# Reading a nanobody interface on a Spirulina DNA-binding protein, one change at a time

The target is a DNA-binding protein from Spirulina, and the chain used here may be only one domain of it. The binder is a nanobody, a single antibody domain that reaches its target mostly through three loops, CDR1, CDR2 and CDR3.

The site on the target mixes strands and loops. Its strands supply Q40, A42, A43, W60, L62, E83, D84, G91, E92 and Y94, while its loops supply F44, I85, I87, E88, G89 and M90. Greasy and aromatic side chains therefore sit close to several acids, so a binder here must satisfy both kinds of neighbor.

Target sequence: MWGLTGCGAIADRFTTGGQISHIEAQQAGQSIRLEGQVTQQAAFLEGGAYEVEDSSGRIWVLTTGELPAVGDRLTIQGEIVYEDIGIEGMGEVYIRELERQSR

Starting nanobody sequence: QVQLVESGGGLVQAGGSLRLSCAASGFTISGFVMAWYRQAPGKEREWVAAINGDGSFTKYADSVKGRFTISRDNAKNTVYLQMNSLKPEDTAVYYCYVTIGEEYWGQGTQVTVSA

A model of the two together, with the target as the first chain:
Amino acid sequence: MWGLTGCGAIADRFTTGGQISHIEAQQAGQSIRLEGQVTQQAAFLEGGAYEVEDSSGRIWVLTTGELPAVGDRLTIQGEIVYEDIGIEGMGEVYIRELERQSR
Amino acid sequence: QVQLVESGGGLVQAGGSLRLSCAASGFTISGFVMAWYRQAPGKEREWVAAINGDGSFTKYADSVKGRFTISRDNAKNTVYLQMNSLKPEDTAVYYCYVTIGEEYWGQGTQVTVSA
């Protein structure tokens, strides 16, 4: 237990709902599993981004695959990423999608 | 598709003011850091100002602090740069910027400040 308290333990203890507001830049590189509803999307040349909302907040998820439809409820496994614009304090946290399941 | 379109540039005398607008389409700007950069002839592009996703935090390059104000109007999907007390060294093409996993730039708007 103690020797496994790193990122793996956090991922194993993932809980659904109310999780988005707790995601912070310091967690970049950690895996996460979250659930929510797609509220909007933006298509890129390949893949795109979609916003997911749960009871606590909203977060963008980047995918290389097909975008889900607005209104879809999803379970998402991804990696927490912090991307700044090269200016300290001016960045946003997003999720890099690894897998998703429709609900 | 994500698109940023700047407007409001022009010729102004030193000491004057201009307000630049950046209209976004293809996404809602809410939740993203938006920024202004500028590039003077023969120089590298430099950061000017940034505003966080909900508008609660702004930051400025030292050269413009106290003279320029970045703001956002999420209902109009638009970011602004109010430029006051303009100086000839502010002459540049001004670019709107966002990153959503990839960088997106507007086409730029020319600002020219005459002595």

Residues are numbered sequentially along each chain, not by an antibody scheme. Structures and binding effects alike come from a computer model; nothing was measured. Each step below makes one or more changes to the parent sequence, the best design so far, and a step replaces the parent only if its predicted binding is better. Try to answer each question before reading on.

1. In CDR2, the binder's G53 lies beside the target's E92. What does G53S do? Predicted binding is unchanged, and the parent sequence stays as it was. The backbone of G53 already hydrogen-bonds to E92; S53 keeps that bond and adds one from its side chain. Elsewhere, the binder's Y37 loses a hydrogen bond to the backbone of the target's I85, while T28 and F57 gain light contacts with Q40 and G89. Perhaps the small hydroxyl adds little where the backbone already does the work.

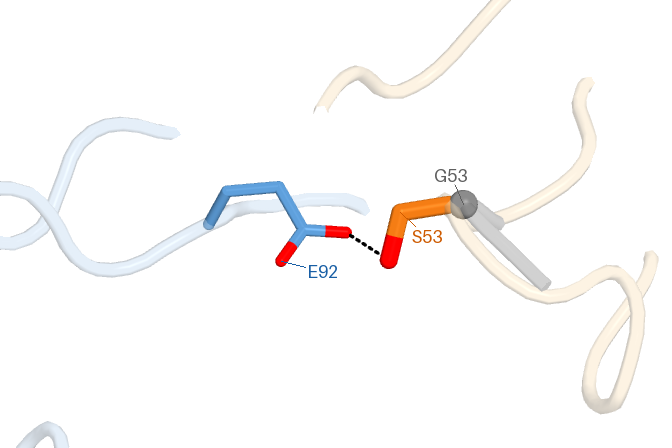
Close-up of G53S beside the target's E92, with the old side chain in gray, the new one in orange and the target residue in blue. Each close-up shows one of several predicted models, with close polar atoms joined by dashes; the description keeps to bonds found in a majority of the models.

2. The binder's Y97, in CDR3, rests against the target's I85. Does it matter if Y97F removes the hydroxyl? Predicted affinity neither rises nor falls, so Y97 stays in the parent. F97 makes the same contact with I85 as before. The likely reading is that the ring does the work here, since the model shows no bond from the hydroxyl to the target.

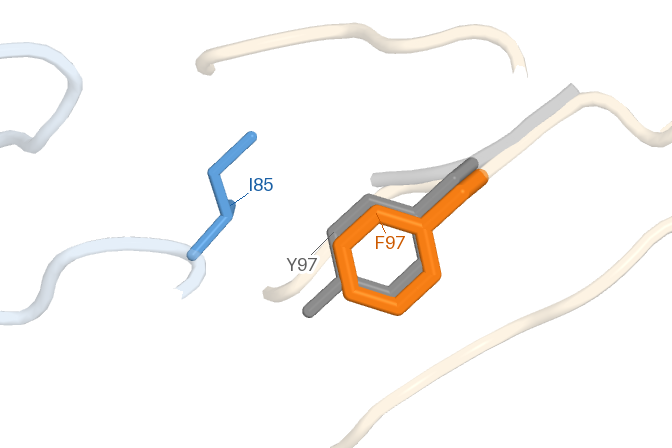
Close-up of Y97F and the target's I85.

3. T28 is in CDR1, where its side chain hydrogen-bonds to the target's Q40. What follows from T28P? The modelled interface improves, and P28 is carried forward in a new parent sequence. The hydrogen bond disappears, but proline lies against both Q40 and the target's W60. A reasonable inference is that nonpolar contact with the tryptophan is worth more here than one polar bond.

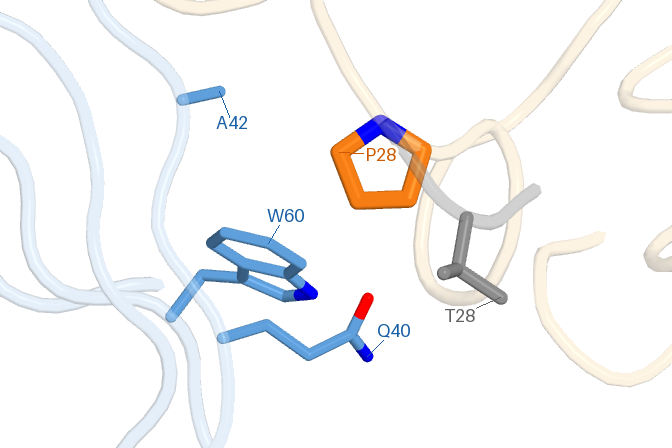
Close-up of T28P with the target's Q40, A42 and W60.

4. With P28 in place, how does G53S fare against the new parent? Predicted binding is again unchanged, and G53 remains. This time the backbone bond to the target's E92 is lost and a bond from the serine side chain takes its place. One hydrogen bond seems to have been traded for another, which would fit the flat result.

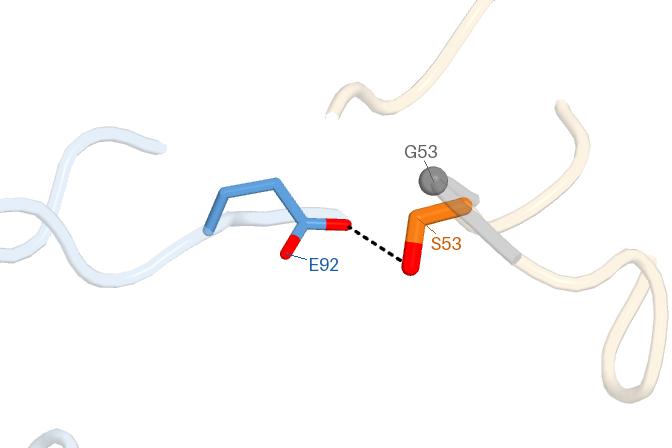
Close-up of G53S and the target's E92, modelled with P28 present.

5. I100, in CDR3, lies against the target's F44. What if I100T makes it smaller and more polar? Predicted affinity is unchanged, and I100 is kept. T100 still touches F44, yet its surroundings shift: the binder's T99 and G101 lose their contacts with the target's E83, and E102 comes near E46, a like charge. In partial return, the binder's F32 reaches the target's Y94. On contacts alone one might expect a loss, so they do not fully explain this result.

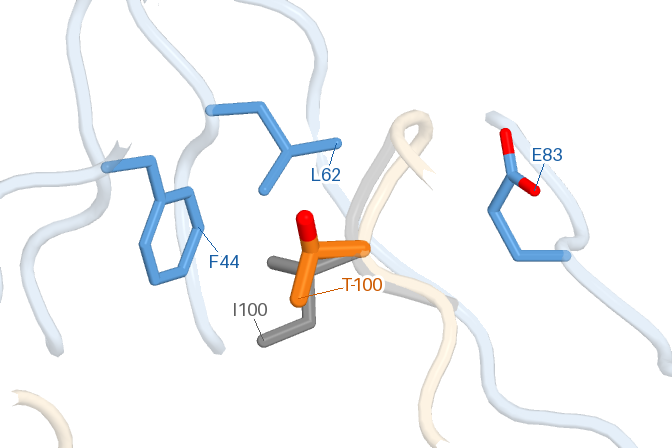
Close-up of I100T with the target's F44, L62 and E83.

6. F32, in CDR1, stacks its side chain against the target's W60. What does F32Y, which adds only a hydroxyl, do? Predicted binding is reduced, and the parent sequence keeps F32. Y32 still lies against W60, so the listed contact is the same before and after. The hydroxyl may be poorly placed in a mostly nonpolar contact, though the contacts themselves do not show why.

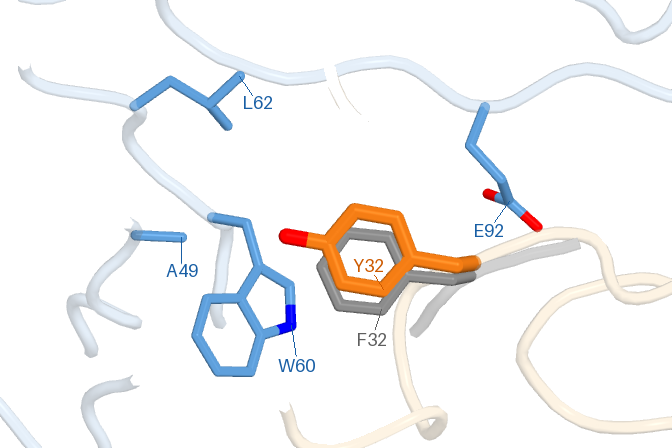
Close-up of F32Y with the target's A49, W60, L62 and E92.

7. Three changes now come together: V33Y/A35F in CDR1 and T99M in CDR3. Can the interface take them? The modelled interface deteriorates sharply, and the parent stands. Before the step, V33 fills a patch formed by the target's I85, M90, G91 and E92, A35 only approaches I85, and T99 touches and hydrogen-bonds to E83. Afterwards the model offers no placement it trusts, so the new contacts cannot be read. All three side chains grow, and crowding is a fair suspicion, but the step cannot say which change is to blame.

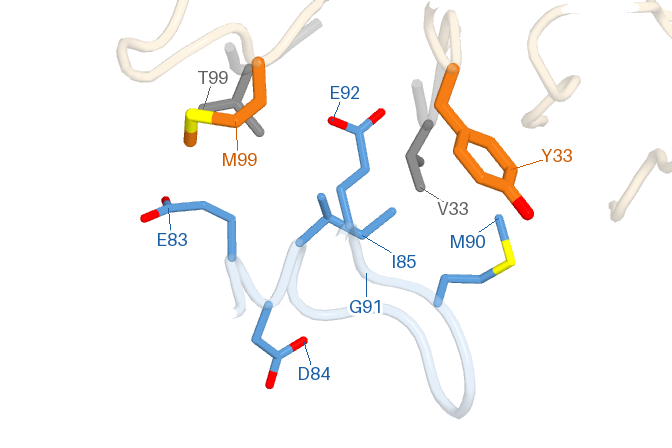
Close-up of V33Y and T99M with the target's E83, D84, I85, M90, G91 and E92.

8. S30, in CDR1, sits near the target's W60 without firm contact. Does S30I, a larger and greasier side chain, change anything? Predicted binding is unchanged, and S30 stays. I30 comes near both Q40 and W60 on the target but settles firmly against neither. Extra nonpolar surface probably counts for little when it finds nothing to press against.

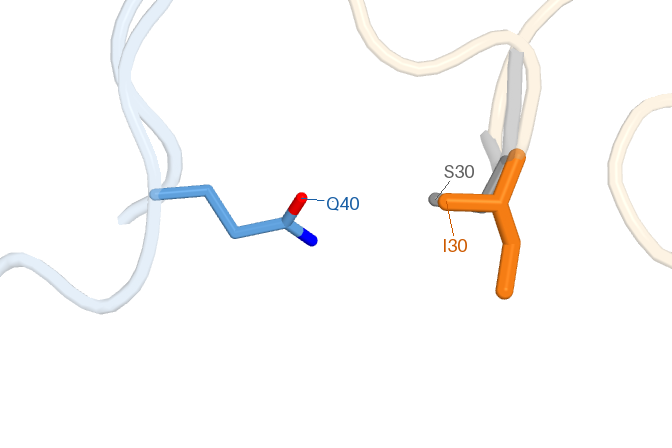
Close-up of S30I and the target's Q40.

9. Next come F32W in CDR1, F57L in CDR2 and I100D in CDR3, all at once. Where does F32W/F57L/I100D leave the design? Predicted affinity holds level, and none of the three is carried forward. W32 touches the target's F44 as well as W60, L57 keeps M90 and adds G89, and D100 still meets F44. The binder's Y104 also gains L45, but T99 and G101 lose their contacts with E83. Gains and losses may be cancelling, and the step cannot separate the three changes.

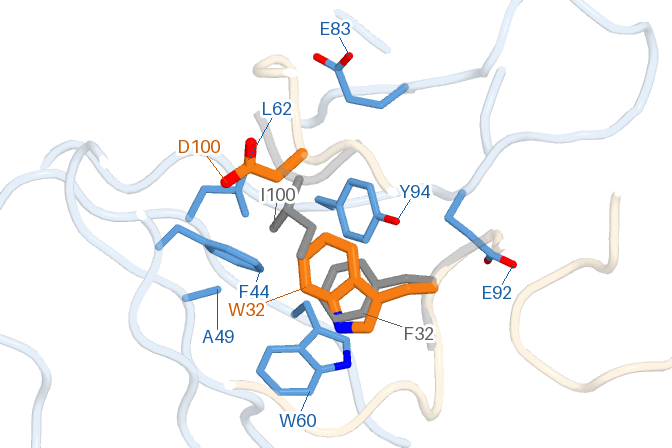
Close-up of F32W and I100D with the target's F44, A49, W60, L62, E83, E92 and Y94.

10. T99 in CDR3 both touches the target's E83 and hydrogen-bonds to it. What is that bond worth if T99V removes the hydroxyl? Predicted binding is unchanged, and T99 remains in the parent. V99 gives up the hydrogen bond but keeps its contact with E83. Valine is close to threonine in size, so the preserved fit may be what matters most here.

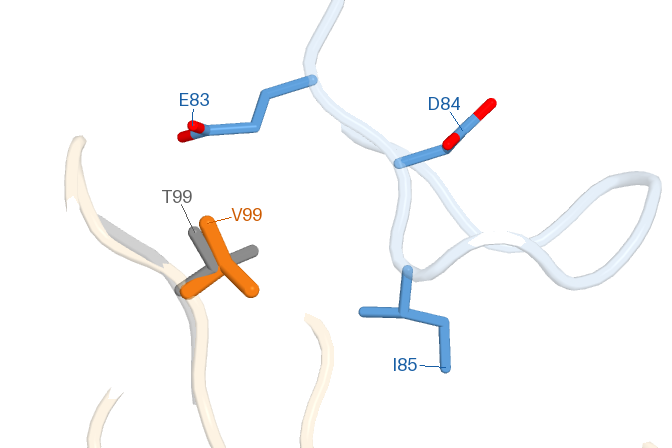
Close-up of T99V with the target's E83, D84 and I85.

11. How does the interface respond to F32N/V33M in CDR1 together with I100Y in CDR3? Predicted binding is greatly reduced, and the parent sequence is retained. Originally, F32 covers the target's W60, V33 fits against I85, M90, G91 and E92, and I100 meets F44. The variant has no reliable modelled placement, so its own contacts are unknown. Losing the aromatic ring at 32 could well hurt, but the blame cannot be divided among the three.

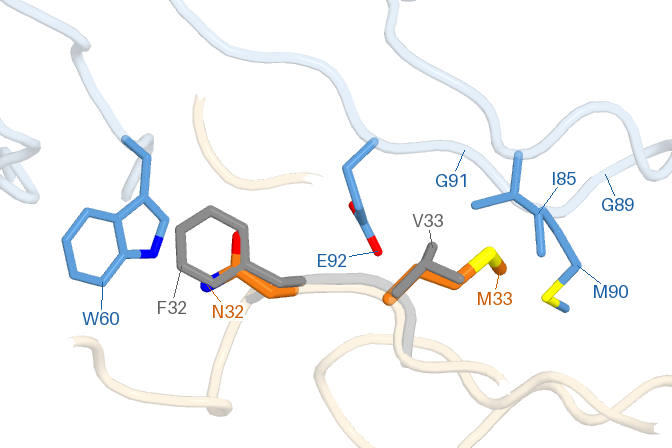
Close-up of V33M and F32N laid onto the earlier design's pose, with the target's W60, I85, G89, M90, G91 and E92.

12. What does F32W do as a single change? The modelled interface improves greatly, and W32 joins P28 in the new parent sequence. F32 touched only the target's W60, whereas W32 reaches W60, L62 and Y94. The larger aromatic surface, spread over three nonpolar or aromatic neighbors, is the likely source of the gain.

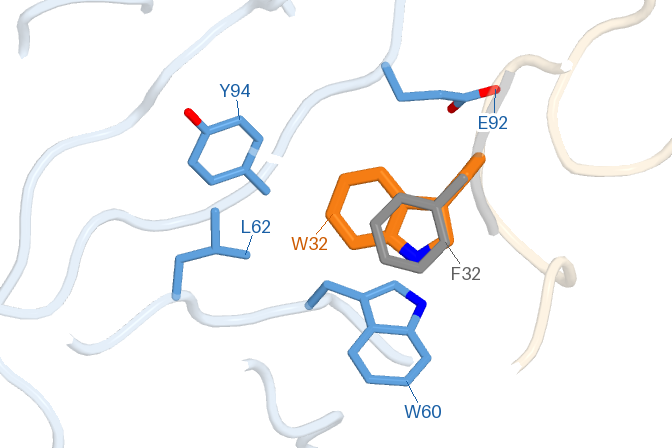
Close-up of F32W with the target's W60, L62, E92 and Y94.

13. Does G53S behave differently now that W32 is present? Predicted affinity is unchanged once more, and G53 stays. S53 bonds to the target's E92 through both backbone and side chain. Meanwhile, the binder's S30 loses a backbone hydrogen bond to W60, and K59 loses its contact with I87. Those small losses may offset the added bond.

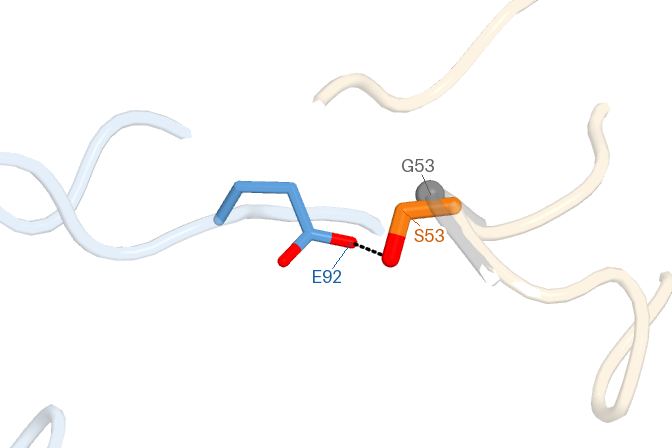
Close-up of G53S and the target's E92, modelled with W32 present.

14. V33 lies against the target's I85, M90, G91 and E92. Could V33Q, with a longer polar side chain, do better or worse? Predicted binding falls steeply, and V33 is kept. Q33 touches the same four residues and even gains side-chain hydrogen bonds to the backbones of E83 and G91, while the binder's K59 loses I87. More contacts do not mean a better prediction here, perhaps because a polar group pays a price for entering a largely nonpolar patch.

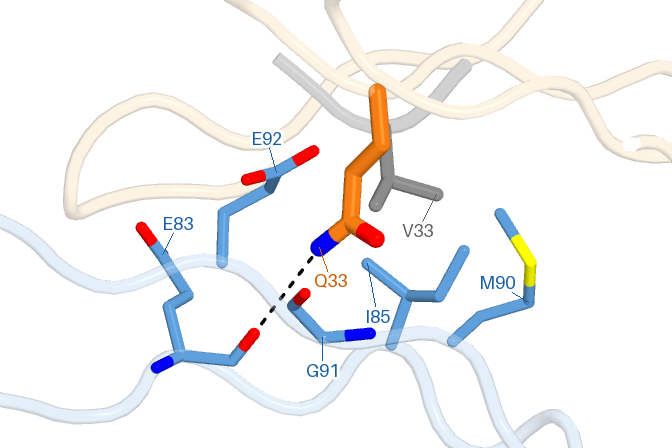
Close-up of V33Q with the target's E83, I85, M90, G91 and E92.

15. F57, in CDR2, covers the target's G89 and M90. What does the added hydroxyl of F57Y bring? Predicted binding is unchanged, and F57 remains. Y57 covers the same two residues, while the binder's K59 loses its side-chain bond to the backbone of the target's E88. Keeping the aromatic ring seems to be enough to hold this contact.

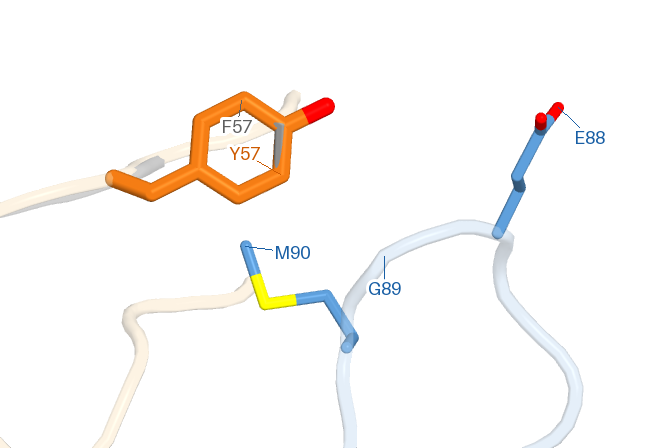
Close-up of F57Y with the target's E88, G89 and M90.

16. What if W32G strips the side chain from position 32? The modelled interface deteriorates severely, and W32 stays. W32's contacts with the target's W60, L62 and Y94 all vanish; G32 merely comes near E92, and the binder's S30 loses its backbone bond to W60. With no side chain, glycine cannot cover this aromatic and nonpolar surface, which probably accounts for much of the fall.

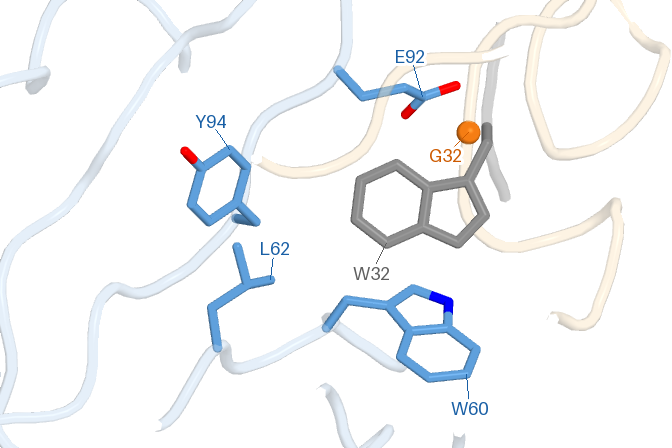
Close-up of W32G with the target's W60, L62, E92 and Y94.

17. Three polar positions change together: N52R/G53S in CDR2 and E102R in CDR3. What is the result? Predicted affinity rises, and all three changes enter the new parent sequence. N52 had only skirted the target's M90 and E92; R52 lies against M90, bonds to the backbone of G91 and forms a salt bridge with E92. S53 bonds to E92 through backbone and side chain, and R102 stays near E83 without firm contact. Positive charge facing the target's acids is a sensible explanation. G53S alone made no difference in the previous parent, so the gain probably needs N52R, E102R or both, but these two are not separated.

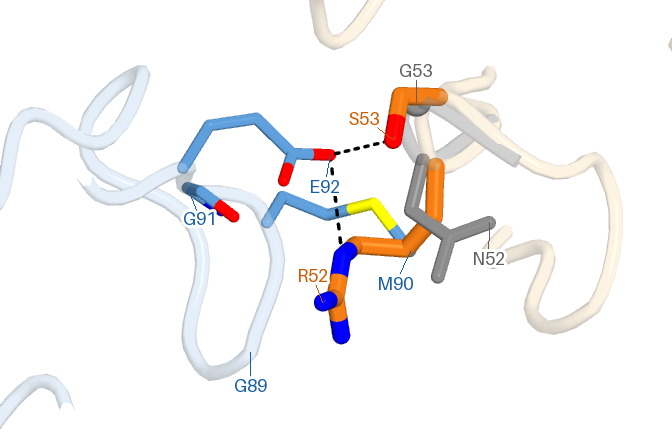
Close-up of N52R and G53S with the target's G89, M90, G91 and E92.

18. How does I51Y/R52N in CDR2, joined by Y104V in CDR3, compare with that parent? Predicted binding is strongly reduced, and the parent sequence stands. N52 still touches the target's M90 but loses the bond to G91's backbone and the salt bridge with E92. Y51, like I51, only comes near M90, and V104 loses Y104's loose approach to F44. W32 also lets go of L62 and Y94, and S53 loses its backbone bond to E92. Losing the arginine's charge plausibly contributes, but the three changes cannot be told apart.

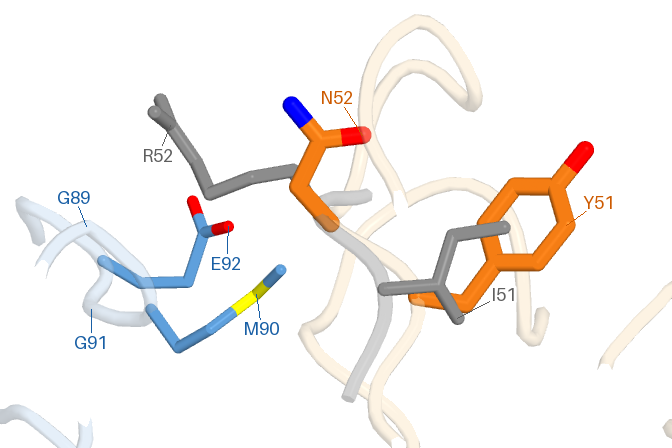
Close-up of R52N and I51Y with the target's G89, M90, G91 and E92.

The best design overall is the parent left standing after that step. It carries T28P/F32W/N52R/G53S/E102R, and its predicted binding is far better than that of the starting nanobody.

Final nanobody sequence: QVQLVESGGGLVQAGGSLRLSCAASGFPISGWVMAWYRQAPGKEREWVAAIRSDGSFTKYADSVKGRFTISRDNAKNTVYLQMNSLKPEDTAVYYCYVTIGREYWGQGTQVTVSA

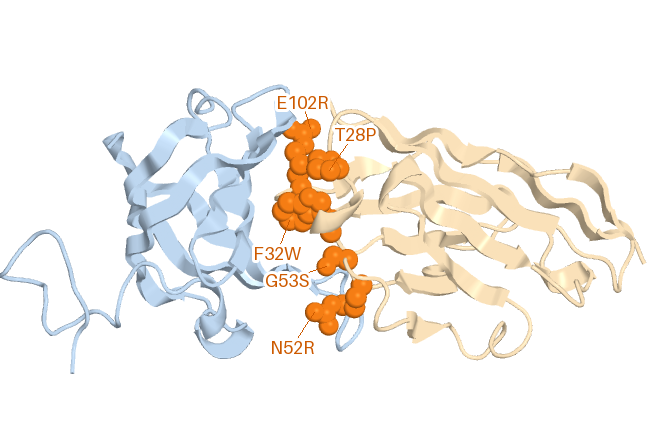
The whole final complex, with the target in pale blue, the binder in pale orange and the side chains that differ from the start as orange spheres.

What, then, does this target want from a binder? The predictions favor a broad aromatic side chain at binder position 32, set against the target's W60, L62 and Y94. Tryptophan is best there, phenylalanine is weaker, tyrosine is weaker still, and glycine is very poor. Beside it, proline at 28 is favored over threonine, adding nonpolar contact with W60.

Position 33 calls for a compact nonpolar side chain against I85, M90, G91 and E92. Valine serves well, glutamine is strongly disfavored despite its extra hydrogen bonds, and tyrosine and methionine appear only in failed combinations, so their own effects remain open.

Near the target's acids, the predictions favor positive charge. Arginine at 52 makes the clearest case, through its salt bridge with E92, though its share of the gain is not separated from that of arginine at 102.

Other positions are more forgiving. Glycine and serine score alike at 53, as do tyrosine and phenylalanine at 97, phenylalanine and tyrosine at 57, threonine and valine at 99, and isoleucine and threonine at 100. At these places, keeping the general shape of the contact seems to matter more than any one hydroxyl.

What to avoid follows from this: shrinking the side chain at 32, putting a polar one at 33, and counting hydrogen bonds as if each one guaranteed a gain. Changing several contact positions at once also carries risk, and when such a step fails, it leaves the cause unclear.